# Designing a minibinder for a Streptomyces anti-sigma factor antagonist

The target, an anti-sigma factor antagonist from Streptomyces: MNPLAARGPHRVTLATRADCTVITLTGDMDLDHVGPLRTALQEACAAPTAPERVVIDLSRLDFCDSAGLNALLHARSLCEQHRRTLTLTDPGPQFYRLLRITGTDALFDLSYPGTPDGSPDAAR

The starting binder: SLERAKELGKEIEKVYKEIEKEAEKLGKKEKIEEFLDWMFEDAERSGGSVPLFSRLIDIPAGKSKKLKKLLFKYAKLLEEYFKELN

Predicted complex (target, then binder):
């Protein structure tokens, strides 16, 4: 754990595991906070030896607006370009409602509480 | 200005009603109304600083080019309206 990592209410962190890269979103994902997500995605996709699976952990995401959603749609495209799979885990009620209202829920591979990290269908 | 904001508000109401009529023809009135209300709230929160992207409009519009054009017009009016209020 990098002790210099941002500890404010809005942050993006990246952890590489044996079978996946996990990007954790904390706080708000809006226009002011999408830059770090783009950076983390570039890091997750850049190395040929990086794991094929990319997981974005939404369990600490409190709020996401249109800018945040657009950044996640871009993340989907970026992962496809680099032959990575993308899973969003533990979406909260505000984020799920946003996906439903915009009709974008079918565009993402979603895993809910109890699903192992990086495993889109492991729960059943 | 306040005067321009009032003019934009009237146009927004007109376009909202046009969208409702088109959505009703497509059997999607309630879903589209919920999307329109969310668009308004999203634009209000940002003060018009984050324009809705065209790909977020494409999905609720589906195959209807008319609904797509109306939704895009609504998004642009919201952007202008909330920027005028700031």
């Amino acid at each position: 754990m990098n002790p210099l990592a941002a500890r404010g209410p809005h942050r993006v962190t990246l952890a590489t595991r044996a079978d996946c890269t996990v990007i954790t979103l904390t706080g708000d994902m809006d226009l002011d906070h999408v830059g770090p997500l783009r950076t983390a995605l570039q890091e997750a996709c850049a190395a040929p030896t990086a794991p094929e699976r990319v997981v974005i952990d939404l369990s600490r995401l409190d709020f996401c607006d249109s800018a945040g959603l657009n950044a996640l749609l871009h993340a989907r495209s970026l992962c496809e370009q680099h032959r990575r799979t993308l899973t969003l885990t533990d979406p909260g009620p505000q984020f799920y409602r946003l996906l439903r209202i915009t009709g974008t829920d079918a565009l993402f591979d979603l895993s809910y509480p109890g699903t192992p990290d990086g495993s889109p269908d492991a729960a059943r | 200005s306040l005067e321009r904001a009032k003019e934009l508000g009237k146009e927004i109401e007109k376009v909202y009603k046009e969208i409702e009529k088109e959505a009703e023809k497509l059997g999607k009135k309630e879903k589209i109304e919920e999307f329109l209300d969310w668009m308004f709230e999203d634009a209000e929160r940002s003060g018009g600083s984050v324009p809705l992207f065209s790909r977020l409009i494409d999905i609720p519009a589906g195959k209807s080019k008319k609904l797509k054009k109306l939704l895009f017009k609504y998004a642009k009016l919201l952007e202008e309206y909330f920027k005028e209020l700031n």

Every structure and binding effect here is inferred by computation, not observed in an experiment.

## Design 1: L52V

Leu52, in the binder's third helix, only grazes target Ser66. How would a smaller valine change engagement with the target?

Prediction: It strengthens engagement, and this design replaces the start as the reference, the basis for further edits and comparisons. Val52 makes no lasting contact, but binder Phe53 now rests against target Ala67, so the benefit may be indirect.

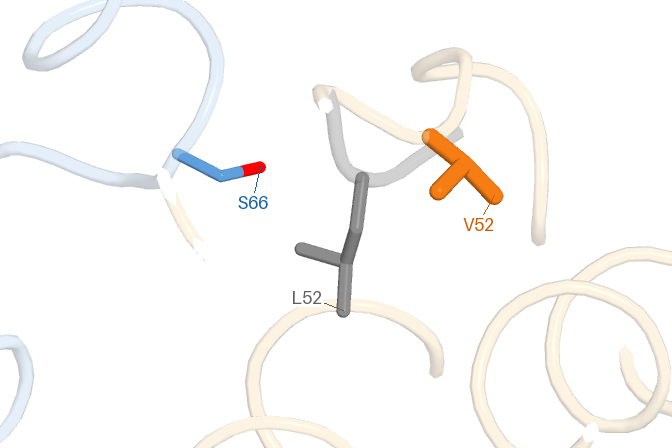
L52V beside target Ser66, with the old side chain gray, the new one orange and the target blue. Each close-up shows one of several predicted models, with close polar atoms joined by dashes; the text goes by what most predictions agree on, which may be fewer bonds.

## Design 2: F35W+V50M

Phe35, in the binder's second helix, lies against target Ile101 and Thr102; Val50, in the third, meets target Leu31 and Ala67. Does enlarging both leave binding intact?

Prediction: No, it impairs binding severely. No reliable bound arrangement emerges. Crowding is plausible, but either edit could be responsible.

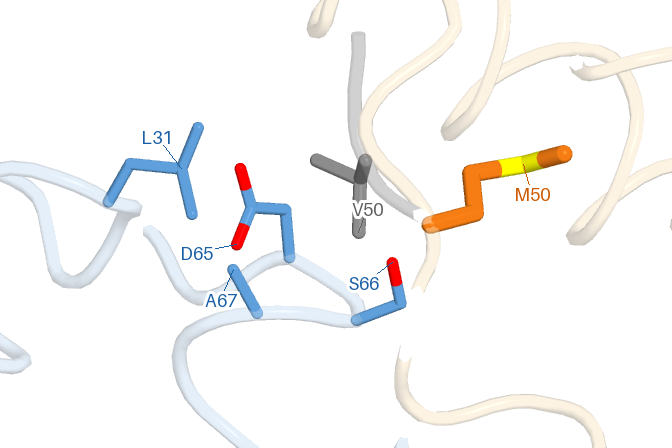
V50M near target Leu31, Asp65, Ser66 and Ala67.

## Design 3: E41D+D42N

In the binder's second helix, Glu41 has no stable partner, while Asp42 sits near target Asp65 and hydrogen-bonds to target Ser66's side chain and backbone. How does shortening one and neutralizing the other change affinity?

Prediction: It probably lowers it greatly, and the binder's placement becomes uncertain. Aspartate's hydrogen bonds may outweigh its repulsion from Asp65, though D42N is not tested alone.

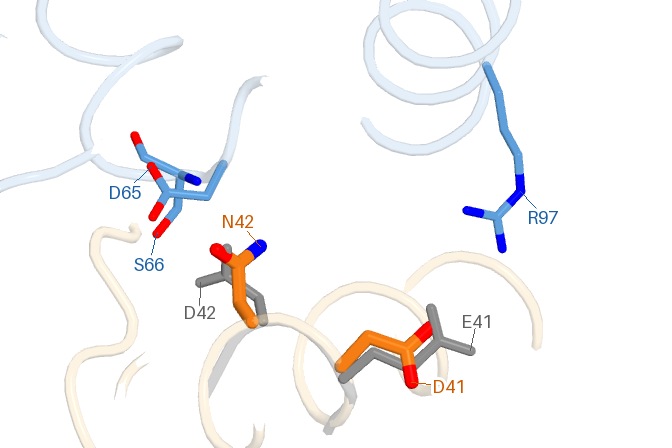
E41D+D42N overlaid on the reference pose, near target Asp65, Ser66 and Arg97.

## Design 4: P51A+P60Q

In the binder's third helix, Pro51 makes no persistent contact and Pro60 just brushes target Thr102. Is binding lower or higher with alanine and glutamine in their places?

Prediction: Higher, and this becomes the reference. Gln60 hydrogen-bonds to the backbone of target Ile101 and Thr102 and lies against Thr102, as binder Leu56 now does. Binder Val52 gains contacts with target Ser66 and Asn70, while binder Val50 and Phe53 lose some packing. The new bonds may help, as may removing prolines from a helix; the edits share the credit.

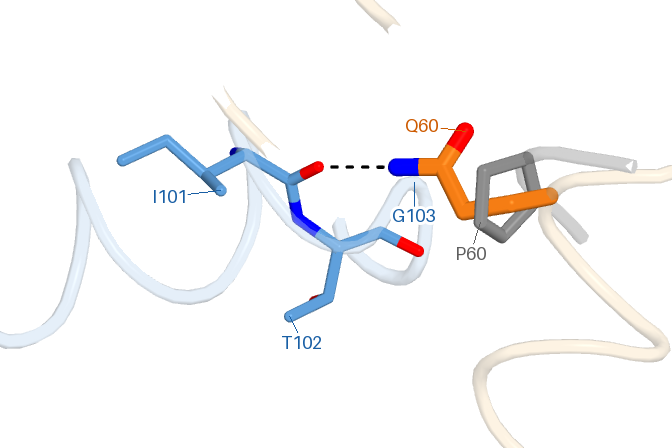
P60Q beside target Ile101, Thr102 and Gly103.

## Design 5: E34P

Glu34, in the binder's second helix, forms a salt bridge with target Arg100 and leans on target Ile101. How would proline change engagement?

Prediction: It weakens engagement. Pro34 loses the bridge and only skims Ile101. Lacking a backbone amide hydrogen, it may also disturb the helix.

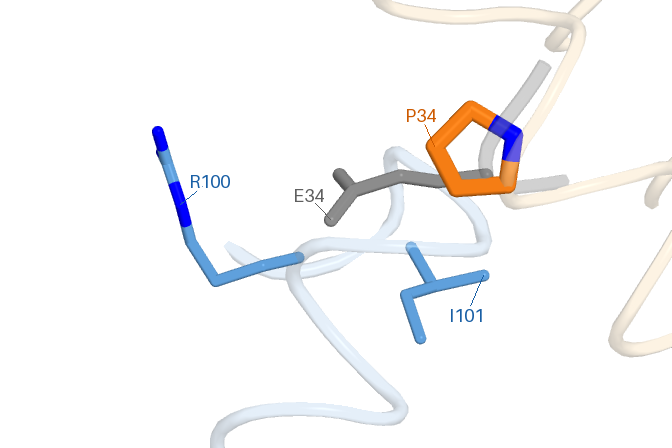
E34P facing target Arg100 and Ile101.

## Design 6: L56Y

Leu56, in the binder's third helix, nestles against target Leu69 and Thr102. Does tyrosine leave binding intact?

Prediction: No, it impairs binding. Tyr56 adds target Asn70, Leu73 and Thr104 to its neighbors and hydrogen-bonds to Asn70, but binder Phe35 and Gln60 lose their hold on target Thr102. The bulky ring seems to displace contacts more useful than its own.

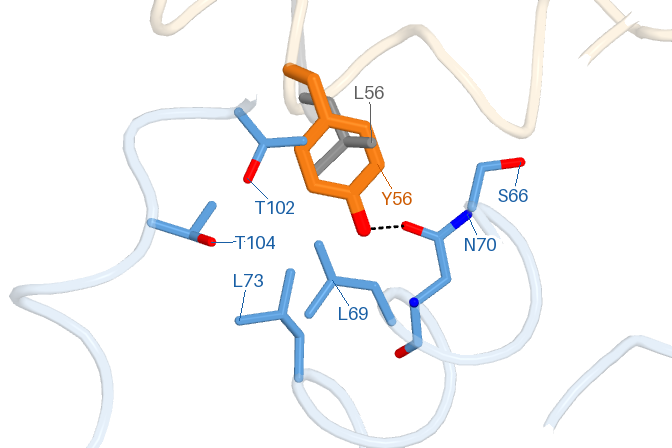
L56Y among target Ser66, Leu69, Asn70, Leu73, Thr102 and Thr104.

## Design 7: E34N

In the reference, binder Glu34 still pairs with target Arg100 and touches Ile101. How does a shorter, neutral asparagine change affinity?

Prediction: It probably leaves it about unchanged, and the reference stays. Asn34 loses the bridge and hardly reaches Ile101, while binder Arg45 gains a bridge to target Asp28. The Arg100 pairing looks dispensable, suggesting that proline's cost comes from the backbone.

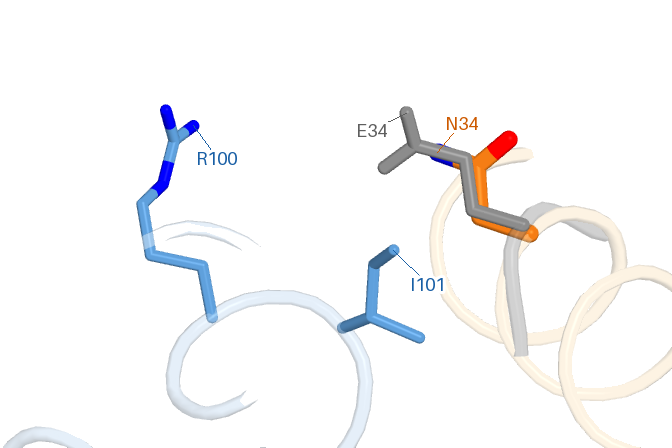
E34N facing target Arg100 and Ile101.

## Design 8: Q60V

Binder Gln60 hydrogen-bonds to the target backbone at Ile101 and Thr102. Is binding lower or higher with valine?

Prediction: Lower. Val60 still touches Thr102, but its nonpolar side chain cannot form those bonds, which likely contributes. Binder Arg45 again bridges to target Asp28 without offsetting the loss.

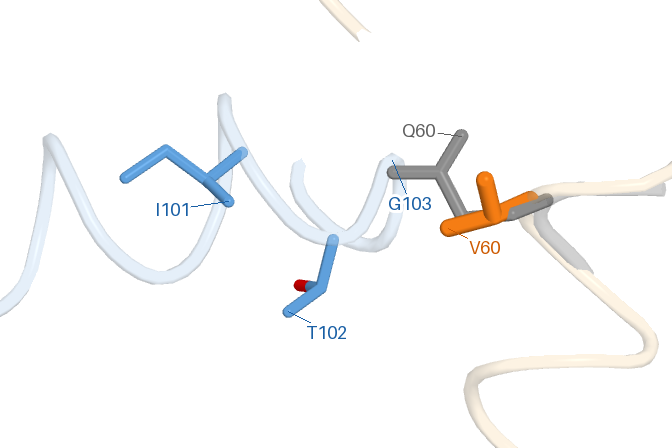
Q60V beside target Ile101, Thr102 and Gly103.

## Design 9: L56S+I59T

Along the binder's third helix, Leu56 covers target Leu69 and Thr102, and Ile59 covers target Gly103. How would two small hydroxyl side chains change engagement?

Prediction: They weaken it sharply, leaving no convincing complex. Lost hydrophobic packing is the likely cause, though each edit's share is unknown.

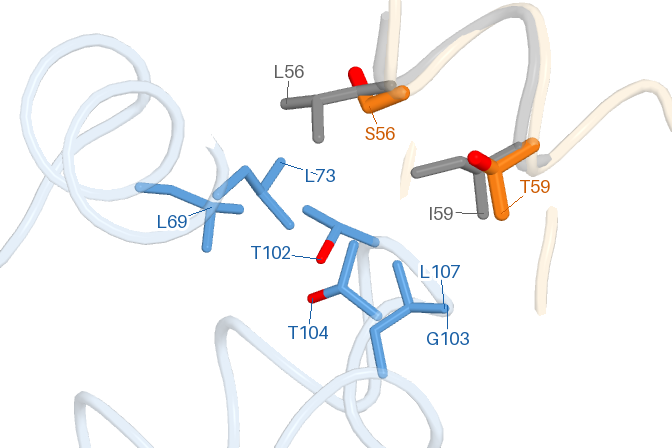
L56S+I59T overlaid on the reference pose, near target Leu69, Leu73, Thr102 and Gly103.

## Design 10: E34F+Q60V

Binder Glu34 pairs with target Arg100, and binder Gln60 bonds to the backbone of target Ile101 and Thr102. Does making both hydrophobic leave binding intact?

Prediction: No, it impairs binding heavily, and no dependable pose remains. Q60V alone costs less, so phenylalanine seems to add harm here, perhaps through its bulk.

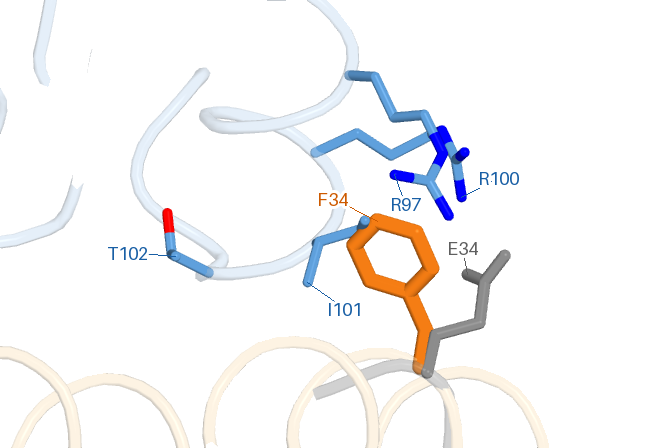
E34F overlaid on the reference pose, near target Arg97, Arg100, Ile101 and Thr102.

## Design 11: F35S+D42H

Binder Phe35 presses on target Ile101 and Thr102, while binder Asp42 bonds to target Ser66. How do serine and histidine at these positions change affinity?

Prediction: They probably lower it steeply. The binder cannot be placed reliably, plausibly because aromatic packing and a polar anchor are disrupted together.

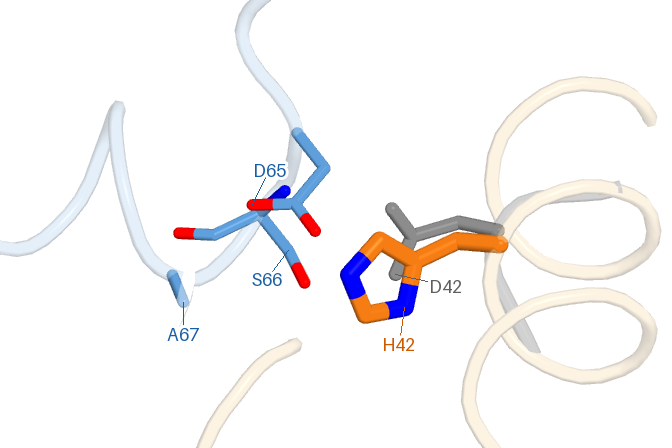
D42H overlaid on the reference pose, near target Asp65, Ser66 and Ala67.

## Design 12: Q60H

Binder Gln60 offers its amide to the backbone of target Ile101 and Thr102. Is binding lower or higher with a histidine ring there?

Prediction: Much lower. Yet His60 keeps the same hydrogen-bond partners and still touches Thr102, so the contacts do not explain the drop.

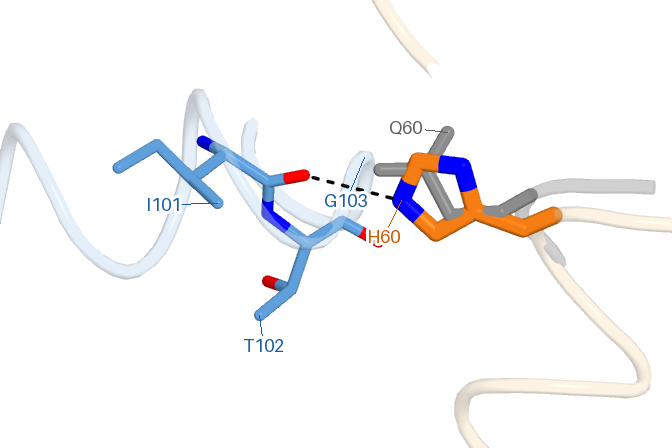
Q60H beside target Ile101, Thr102 and Gly103.

## Design 13: K31R

Lys31, in the binder's second helix, lightly brushes target Arg100 and Gly103. How would arginine change engagement?

Prediction: It leaves engagement essentially unchanged, and the reference stays. Arg31 merely grazes Gly103; exchanging positive side chains at the rim apparently matters little.

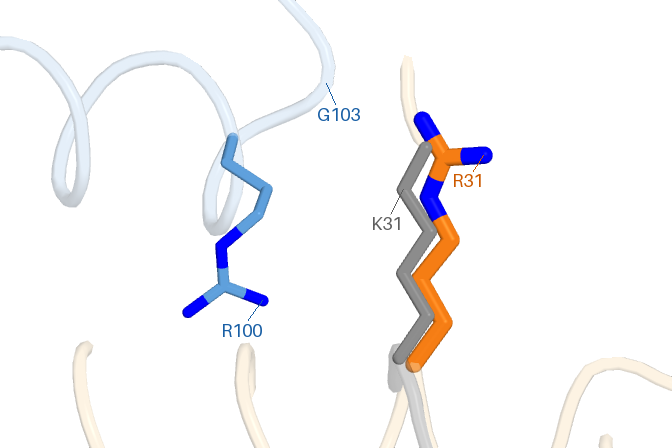
K31R near target Arg100 and Gly103.

## Design 14: W38T+D42T

In the binder's second helix, Trp38 spans target Ser66, Leu98, Ile101 and Thr102, and binder Asp42 bonds to Ser66. Does threonine at both positions leave binding intact?

Prediction: No, it impairs binding severely, with no trustworthy pose. Threonine probably cannot fill tryptophan's space or reproduce aspartate's bonds, but the effects are not separated.

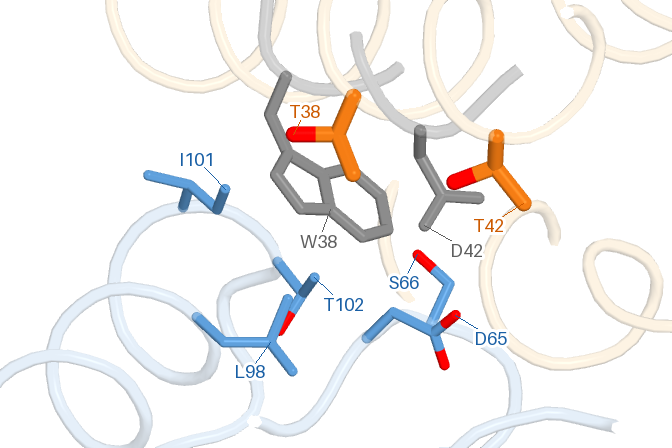
W38T+D42T near target Asp65, Ser66, Leu98, Ile101 and Thr102.

## Design 15: V52L

Binder Val52 now touches target Ser66, and its backbone hydrogen-bonds to target Asn70. How does restoring leucine change affinity?

Prediction: It probably raises it, and this becomes the reference. Leu52 keeps the backbone bond and settles against target Ala67. Design 1 favors the opposite edit, so the preference appears to depend on P51A+P60Q, which may reseat the helix.

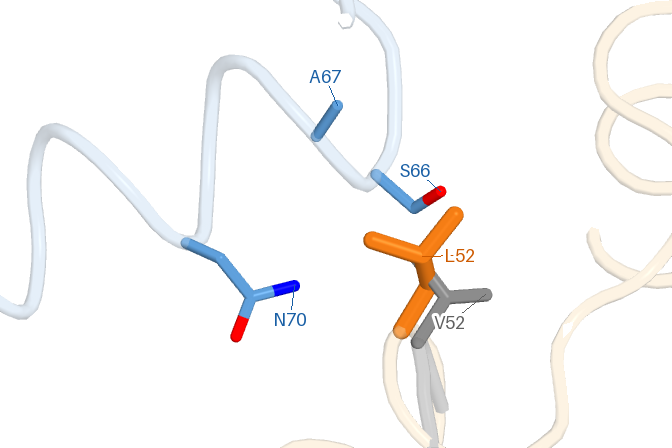
V52L beside target Ser66, Ala67 and Asn70.

## Design 16: R55E

Arg55, in the binder's third helix, lies against target Leu73. Is binding lower or higher after its charge is reversed?

Prediction: Lower. Glu55 still meets Leu73, and binder Leu52 and Phe53 even gain packing, so the contacts offer no clear explanation. Charge or side-chain length may matter.

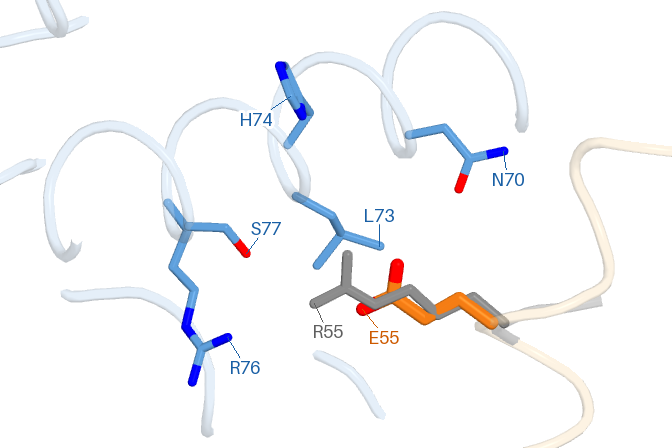
R55E near target Asn70, Leu73, His74, Arg76 and Ser77.

## What does this target want from a binder?

The best is design 15: SLERAKELGKEIEKVYKEIEKEAEKLGKKEKIEEFLDWMFEDAERSGGSVALFSRLIDIQAGKSKKLKKLLFKYAKLLEEYFKELN

With Leu52 restored, it differs from the start only by P51A+P60Q, yet is predicted to bind far better.

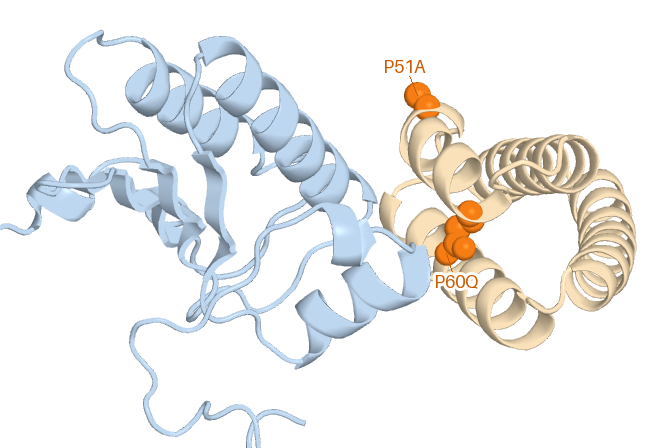
The final complex, with the target pale blue, the binder pale orange and the side chains changed by P51A+P60Q as orange spheres.

The predictions favor hydrophobic cover over target Leu69, Leu98 and Ile101 through Gly103, supplied by the binder's aromatic Phe35 and Trp38 and aliphatic Leu56 and Ile59. Polar anchors flank this patch: binder Asp42 at target Ser66, and binder Gln60 at the backbone of target Ile101 and Thr102. Single edits support Leu56 and Gln60, whereas the case for the others rests on contacts and paired edits.

Once Ala51 and Gln60 are present, the predictions also favor binder Leu52, and Arg55 over glutamate. Binder Arg45 bridges target Asp28, Asp30 and Asp65 in the final model, though no edit tests it. Binder position 31 tolerates arginine, and 34 tolerates asparagine.

On the binder, the predictions argue against proline at 34, tyrosine at 56, valine or histidine at 60, and small polar replacements in the hydrophobic patch. Extra contacts alone do not ensure better predicted binding.